# Reshaping a minibinder for a YgiT-type zinc finger protein

The target is a YgiT-type zinc finger protein from Archaea, and the sequence shown may be just one domain of it.

Target sequence: MEKCDECKTGTIQNKEVEYILLGKNLGQYPAMVCNSCGQTLYTADVLDQVEAKARKLGIWGLAAKTRIGTSGNALDVKLPKAITNFLKLEKGQEVLIEPVDEKRFQVAIIR

The starting design is a helical minibinder of 64 residues: QFEEKYYDVFQEAYEKAKSLQVDDELHRQIIAHEIAKKNGIKFESDEEKNRFRKAFLRFFRKNQ

Backbone model:
Amino acid sequence: MEKCDECKTGTIQNKEVEYILLGKNLGQYPAMVCNSCGQTLYTADVLDQVEAKARKLGIWGLAAKTRIGTSGNALDVKLPKAITNFLKLEKGQEVLIEPVDEKRFQVAIIR
Amino acid sequence: QFEEKYYDVFQEAYEKAKSLQVDDELHRQIIAHEIAKKNGIKFESDEEKNRFRKAFLRFFRKNQ
């Protein structure tokens, strides 16, 4: 049994793990998981498969840097098309905007 | 050692993951894999690939 070289106490176990990205289940993939600290490693083939699956689903690389703008007397932020497509947002969709902390706010879709 | 050999690659991958606020370890490993390929790094074995990814995750934790 191989010992975890990160925590020095756990044992590395080979198991199938489910990977979920942006709420989408991309499937199960073989992984090497420490049974103590939970460190998880994947082979290069698995990493390539996960990225390819995410790209096929249109959910890879949706994060984007942008800048706060203005609309009249209010500040705004333009939603990237890839994000609005992923969320299936349409004009008129009701949302709740609230701060999360001093650096983040969130927009929840009311459905 | 291993981290020293690939320091510039780890730094580039770290900056990209931080800029995109990636919190997921699998996603971070994918970014490191992409940066290694971009820099022409070719690993001679699966063991070396695993050591590279482990070292990057360790690098990431040390620099947060």

The target site spans strands that include Tyr19 and Thr40, a helical stretch from Ala44 to Arg55, and loops bearing Asp5, Glu6, Tyr42 and Trp60.

All structures here are computed, and each statement about binding is a prediction drawn from a modeled interface rather than a measurement. Every replacement is in the binder, and each variant is built from and compared with the reference, the best design so far. The first reference is the starting design, which the model cannot place reliably on the target.

## Glutamate 25 to histidine, glutamate 34 to leucine, asparagine 50 to serine

What follows from removing two acids in helix 2 and shortening a side chain in helix 3?

Prediction: The variant is expected to reduce affinity. Neither design docks convincingly, so contacts cannot explain the loss, and the reference stays.

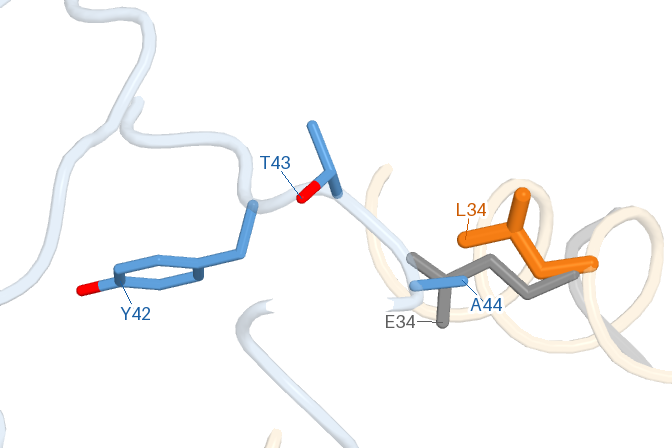
Glutamate 34 to leucine near target Tyr42, Thr43 and Ala44, with the old binder laid onto the new pose, the old side chain gray, the new one orange and target residues blue. Each close-up shows one of several predicted models, with close polar atoms joined by dashes; only those that persist from model to model count as bonds in the text.

## Histidine 27 to valine

Does a small, branched hydrocarbon serve helix 2 better than an imidazole ring?

Prediction: Expected affinity is about the same. Placement remains uncertain, so this says little about what position 27 needs. Histidine stays.

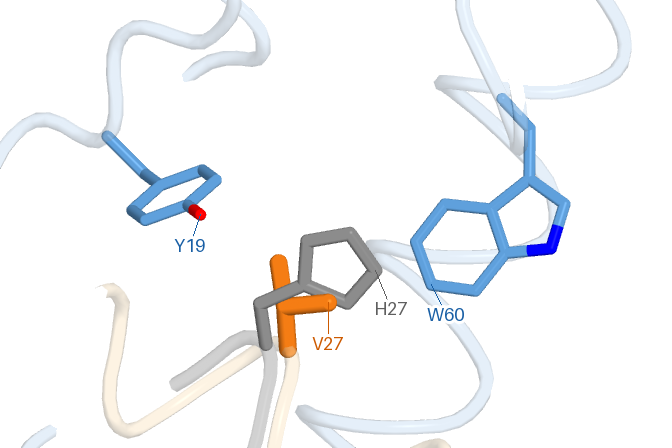
Histidine 27 to valine, with target Tyr19 and Trp60.

## Serine 19 to threonine, glutamine 29 to arginine, arginine 53 to glutamine, lysine 54 to valine

Suppose helix 1 gains a methyl group while positive charge shifts from helix 3 to helix 2?

Prediction: Together these are expected to reduce affinity and are dropped. With no reliable pose, no single replacement can be blamed.

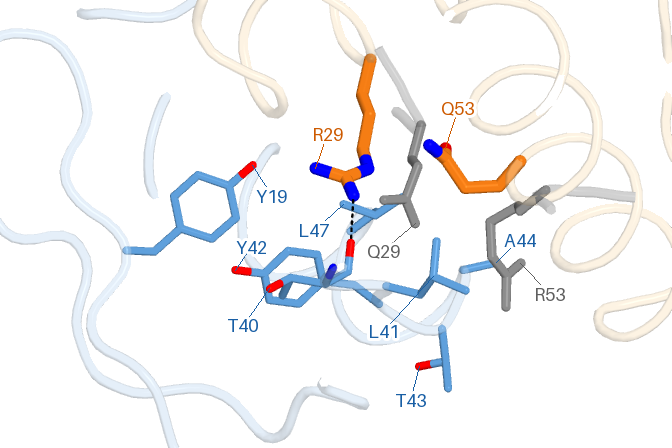
Glutamine 29 to arginine and arginine 53 to glutamine, with target Tyr19, Thr40 to Ala44, and Leu47.

## Isoleucine 30 to histidine

What happens when a hydrophobic residue in helix 2 becomes a polar ring?

Prediction: This replacement alone is expected to reduce affinity, so isoleucine stays. A nonpolar side chain may be needed here, although neither pose is secure enough to show why.

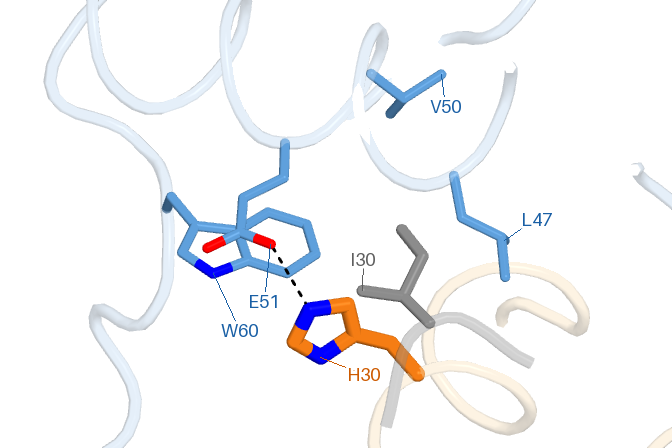
Isoleucine 30 to histidine, with target Leu47, Val50, Glu51 and Trp60.

## Serine 19 to aspartate, lysine 37 to tyrosine, lysine 54 to asparagine, arginine 61 to glutamate

How does the binder fare with more negative charge across its three helices?

Prediction: The shift is expected to reduce affinity and is discarded. Acidic target residues might repel such a binder, but the unsettled poses leave that a guess.

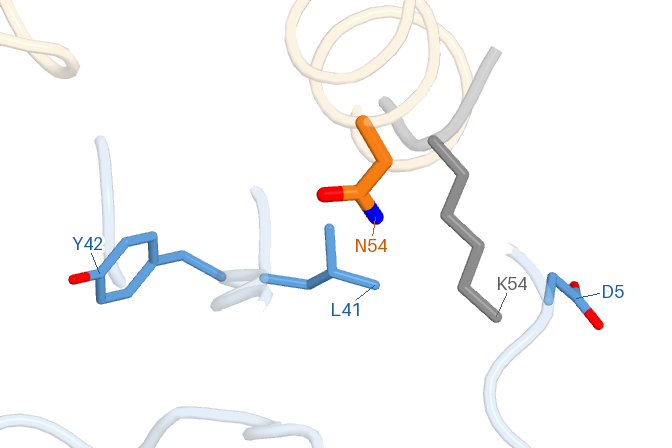
Lysine 54 to asparagine, with target Asp5, Leu41 and Tyr42.

## Aspartate 24 to valine, glutamate 34 to lysine, lysine 37 to asparagine, arginine 53 to lysine

And if the net charge moves the other way, through changes in a loop and helices 2 and 3?

Prediction: This set is also expected to reduce affinity and is dropped. Docking is still unreliable, but net charge alone looks a poor guide.

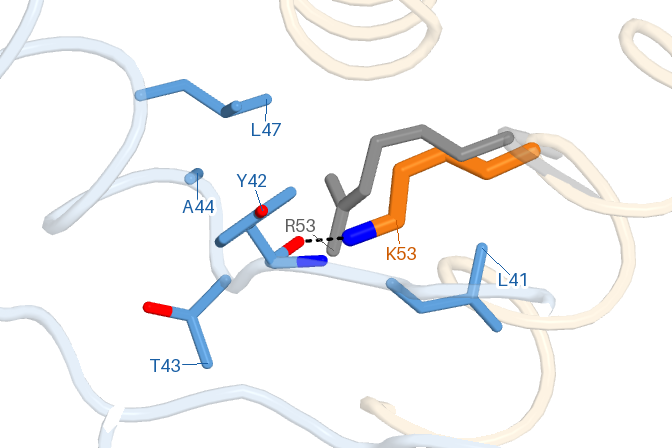
Arginine 53 to lysine, with target Leu41 to Ala44, and Leu47.

## Glutamine 29 to leucine, glutamate 34 to alanine, lysine 49 to methionine, lysine 54 to glutamate

Can more nonpolar surface on helices 2 and 3, plus a charge reversal, help?

Prediction: The combination is expected to reduce affinity. There are no trustworthy contacts to interpret, and the reference holds.

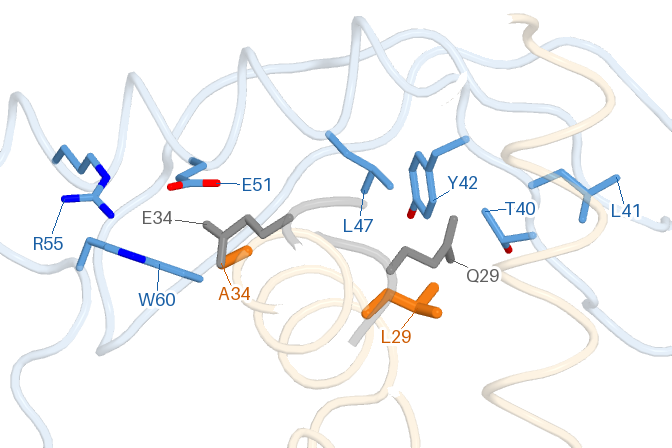
Glutamine 29 to leucine and glutamate 34 to alanine, with target Thr40 to Tyr42, Leu47, Glu51, Arg55 and Trp60.

## Aspartate 24 to serine, lysine 37 to glutamine, lysine 54 to alanine, arginine 58 to isoleucine

What does neutralizing four charges in a loop and helices 2 and 3 do?

Prediction: It is expected to reduce affinity, and all four charges stay. The uncertain placement hides which of them matters.

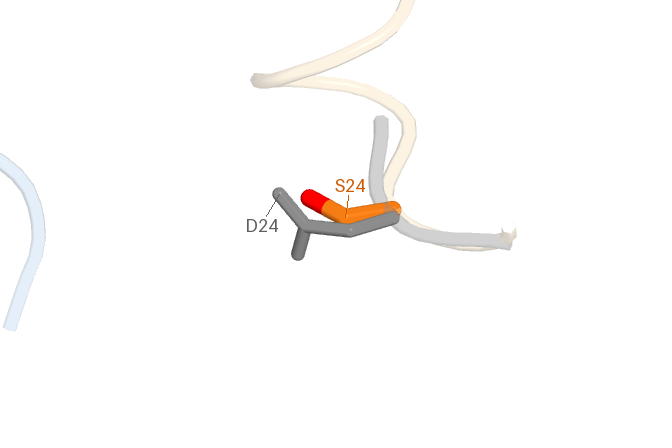
Aspartate 24 to serine, with the old binder laid onto the new pose and no target residue near enough to draw.

## Glutamate 25 to alanine, leucine 26 to arginine, arginine 53 to isoleucine, arginine 61 to asparagine

What if helix 2 gains an arginine and loses an acid, while helix 3 gives up two arginines?

Prediction: The set is expected to leave affinity roughly unchanged and is not kept. The binder is still poorly placed, and opposing effects could be cancelling.

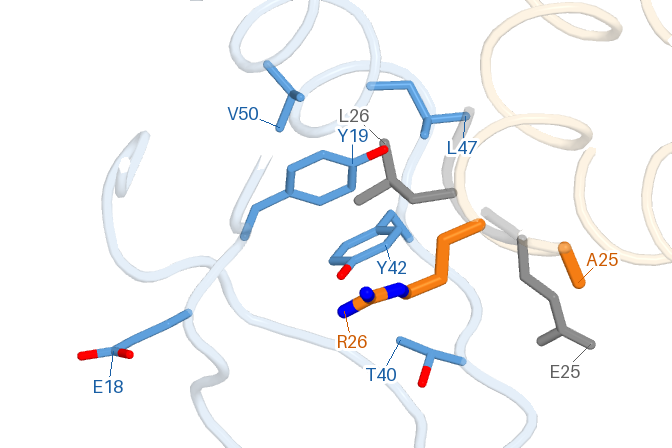
Leucine 26 to arginine and glutamate 25 to alanine, with target Glu18, Tyr19, Thr40, Tyr42, Leu47 and Val50.

## Lysine 54 to leucine

What does this helix 3 position do when changed alone?

Prediction: Leucine is expected to reduce affinity, so lysine stays. Variants carrying valine, asparagine, glutamate or alanine here also lose ground, though alongside other changes. All lack the positive charge, which suggests it matters, but no dependable pose confirms this.

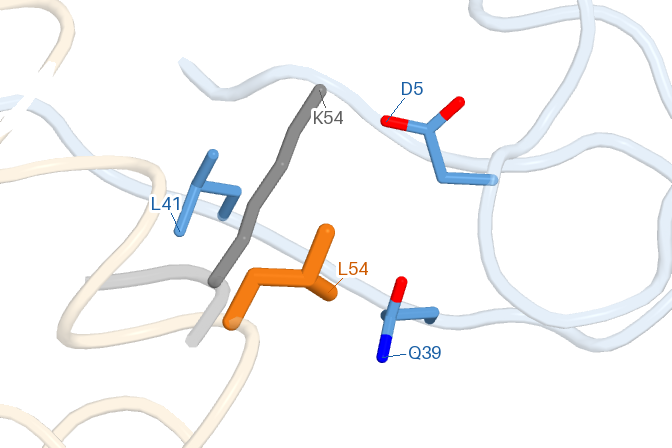
Lysine 54 to leucine, with target Asp5, Gln39 and Leu41.

## Arginine 28 to leucine

How does the same exchange of a base for leucine play out in helix 2?

Prediction: Here it is expected to enhance affinity, and the variant becomes the reference. The binder now has a pose that can be read, yet its Leu28 makes no consistent contact with the target. The benefit is presumably indirect, perhaps a steadier helix or better packing within the binder.

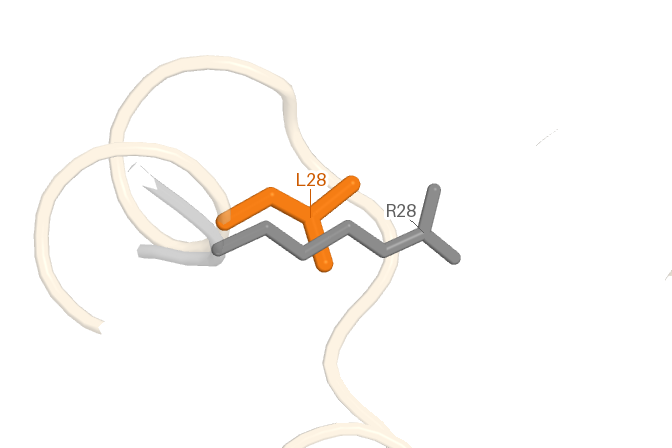
Arginine 28 to leucine, with no target residue near enough to draw.

## Leucine 26 to methionine

Does it matter whether this hydrophobic side chain in helix 2 is branched?

Prediction: Methionine is expected to enhance affinity by a large margin and is carried forward. Binder Leu26 rests against target Tyr19, Tyr42, Leu47 and Val50. Met26 keeps the tyrosines and valine but no longer reaches Leu47, so added partners cannot explain the gain. A likely reason is fit: a flexible, unbranched chain can adapt to the pocket, and its sulfur interacts well with aromatic rings.

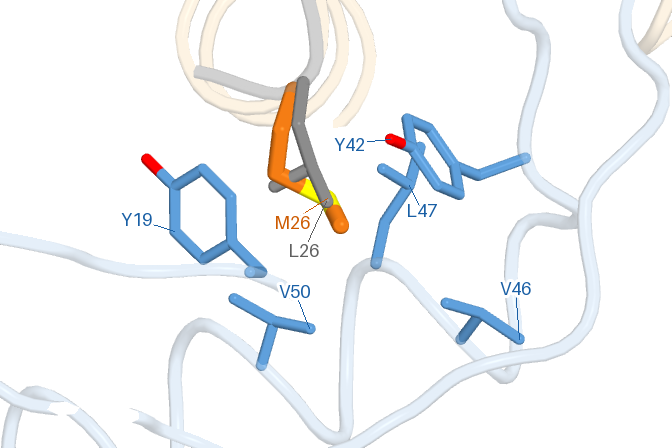
Leucine 26 to methionine, with target Tyr19, Tyr42, Val46, Leu47 and Val50.

## Glutamine 29 to serine, asparagine 50 to leucine, arginine 53 to tyrosine

What comes of a smaller residue in helix 2 and two more hydrophobic ones in helix 3?

Prediction: The three together are expected to enhance affinity, giving a new reference. Binder Gln29 hydrogen-bonds to the backbone of target Thr40 and Tyr42 and lies against Leu41 and Leu47; Ser29 keeps only the Leu47 contact. Binder Asn50 grazes target Met32, whereas Leu50 settles against it. Binder Tyr53 gives up arginine's hydrogen bond to the target Tyr42 backbone, retains Leu47 and adds Ala44.

Elsewhere, binder Glu25 now meets target Thr40, and binder Arg61 hydrogen-bonds to target Gln39. Better nonpolar packing may outweigh the lost hydrogen bonds, but no one replacement can take the credit.

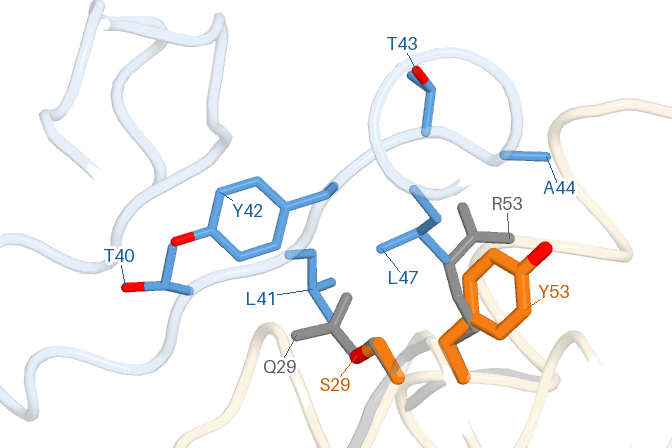
Arginine 53 to tyrosine and glutamine 29 to serine, with target Thr40 to Ala44, and Leu47.

## Leucine 20 to phenylalanine, glutamate 34 to lysine, arginine 58 to histidine, arginine 61 to lysine

What results from adding a ring to helix 1, reversing a charge in helix 2 and replacing two arginines in helix 3?

Prediction: Expected affinity hardly moves, and the reference stays. Binder Phe20 sits more firmly on target Ala63 than leucine does. Binder Lys34 turns a repulsion with target Glu51 into a salt bridge, but lies near the like-charged Arg55. Binder Ser19 gains a hydrogen bond to target Lys65.

Meanwhile, both arginines' salt bridges to target Glu6 disappear, leaving a hydrogen bond from binder His58 and a faint touch from Lys61. The bond to target Gln39 goes, as does binder Lys54's packing against target Asp5. Gains and losses plausibly cancel.

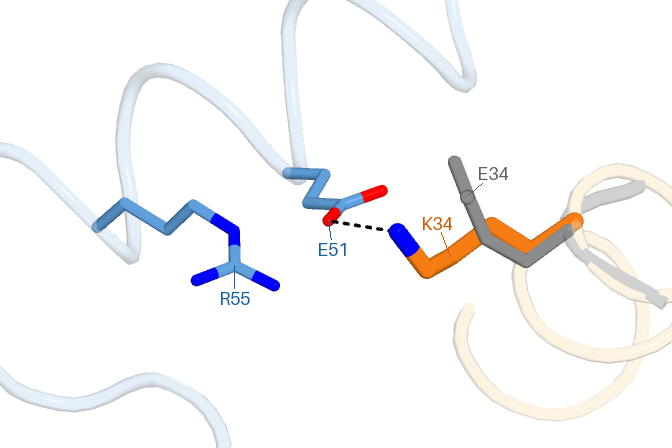
Glutamate 34 to lysine, with target Glu51 and Arg55.

## Glutamate 34 to glutamine

Is anything gained by simply neutralizing this helix 2 acid?

Prediction: Affinity is expected to stay much the same, so glutamate remains. Binder Gln34 replaces the repulsion with target Glu51 by a hydrogen bond, while binder Arg61 loses its bond to target Gln39. The repulsion may cost little, perhaps because water screens it.

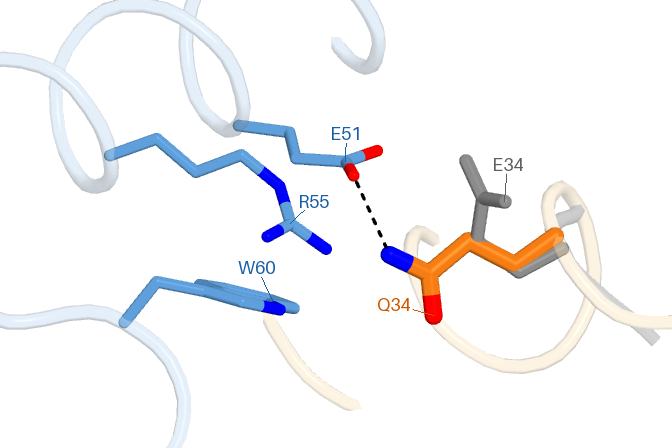
Glutamate 34 to glutamine, with target Glu51, Arg55 and Trp60.

## Phenylalanine 2 to methionine, glutamine 21 to asparagine, glutamate 25 to aspartate, histidine 27 to arginine

How do a change in helix 1, a shorter loop amide, and a shorter acid and longer base in helix 2 combine?

Prediction: They are expected to enhance affinity, and all four enter the reference. Binder positions 2 and 21 have no lasting target contact before or after. Binder Asp25 keeps glutamate's packing and backbone hydrogen bond at target Thr40 but lets go of Gln39. Binder His27 lies against target Trp60, and Arg27 reaches Leu21 as well.

Binder Asp24 stops packing against target Tyr19, and binder Arg61 loses its bond to target Gln39. Arginine's long chain and flat charged tip suit a surface of leucine and tryptophan, which may explain the gain, though no variant isolates it.

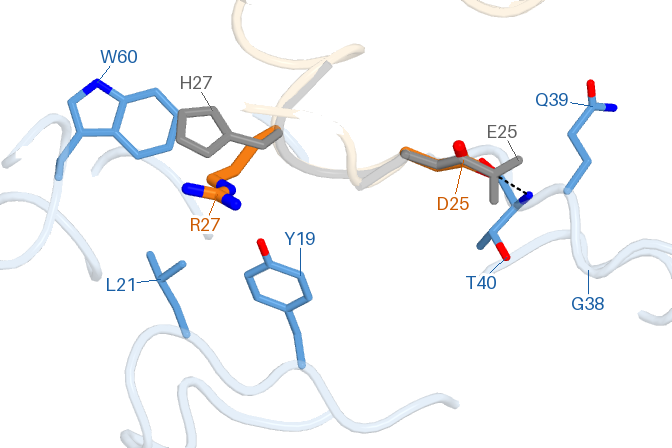
Glutamate 25 to aspartate and histidine 27 to arginine, with target Tyr19, Leu21, Gly38 to Thr40, and Trp60.

## Aspartate 23 to glutamate, glutamate 34 to glutamine, aspartate 46 to glutamate

Does glutamine 34 behave differently alongside longer acids in a loop and helix 3?

Prediction: No real change in affinity is expected, and the reference stands. Binder position 23 stays out of steady contact, and Glu46 only brushes target Ala44. Binder Gln34 again swaps repulsion for a hydrogen bond with target Glu51, and also rests against it. A tidier contact here apparently earns little.

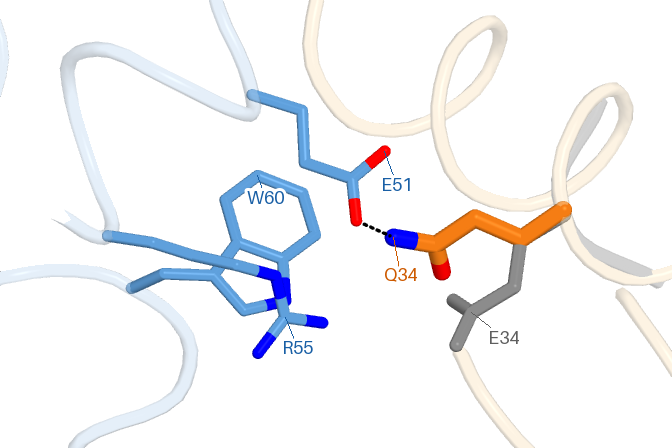
Glutamate 34 to glutamine, with target Glu51, Arg55 and Trp60.

## What this target wants from a binder

The best design is the variant that introduces Met2, Asn21, Asp25 and Arg27, on top of Met26, Leu28, Ser29, Leu50 and Tyr53. Its interface is modeled with confidence, and it is expected to enhance affinity greatly over the start.

Final sequence: QMEEKYYDVFQEAYEKAKSLNVDDDMRLSIIAHEIAKKNGIKFESDEEKLRFYKAFLRFFRKNQ

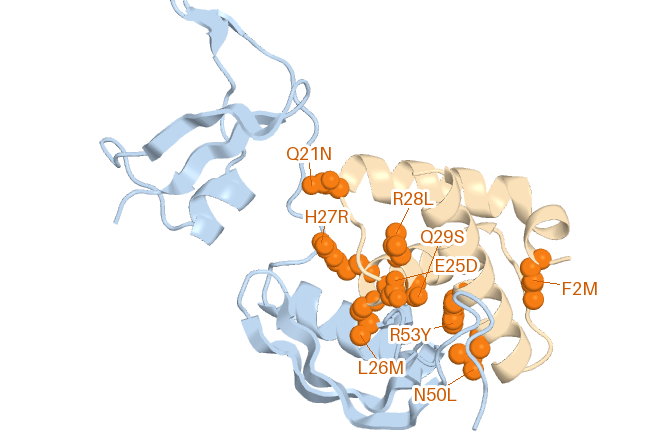
The whole final complex, with the target pale blue, the binder pale orange and side chains that differ from the start as orange spheres.

The predictions favor a nonpolar core built on binder helix 2. Position 26 is best served by flexible methionine against target Tyr19, Tyr42 and Val50, and position 30 by hydrophobic isoleucine against target Leu47, Val50, Glu51 and Trp60. Leucine at binder position 28 seems to help from outside the interface. With evidence only from combined changes, the models also favor long Arg27 over target Leu21 and Trp60, small Ser29 and aromatic Tyr53 at target Leu47, and nonpolar Leu50 at target Met32.

Polar contacts surround this core. Binder Asp24 hydrogen-bonds to target Tyr19, Asp25 to the target Thr40 backbone, and His33 to target Asp48. Binder Lys37, Lys54 and Arg58 form salt bridges with target Asp48, Asp5 and Glu6, respectively, so positive side chains appear to suit all three positions.

The predictions argue against histidine at binder position 30 and against removing the charge at 54, although both lessons come from uncertain poses. They offer little reward for relieving the repulsion at position 34, and favor attention to how closely the core fits.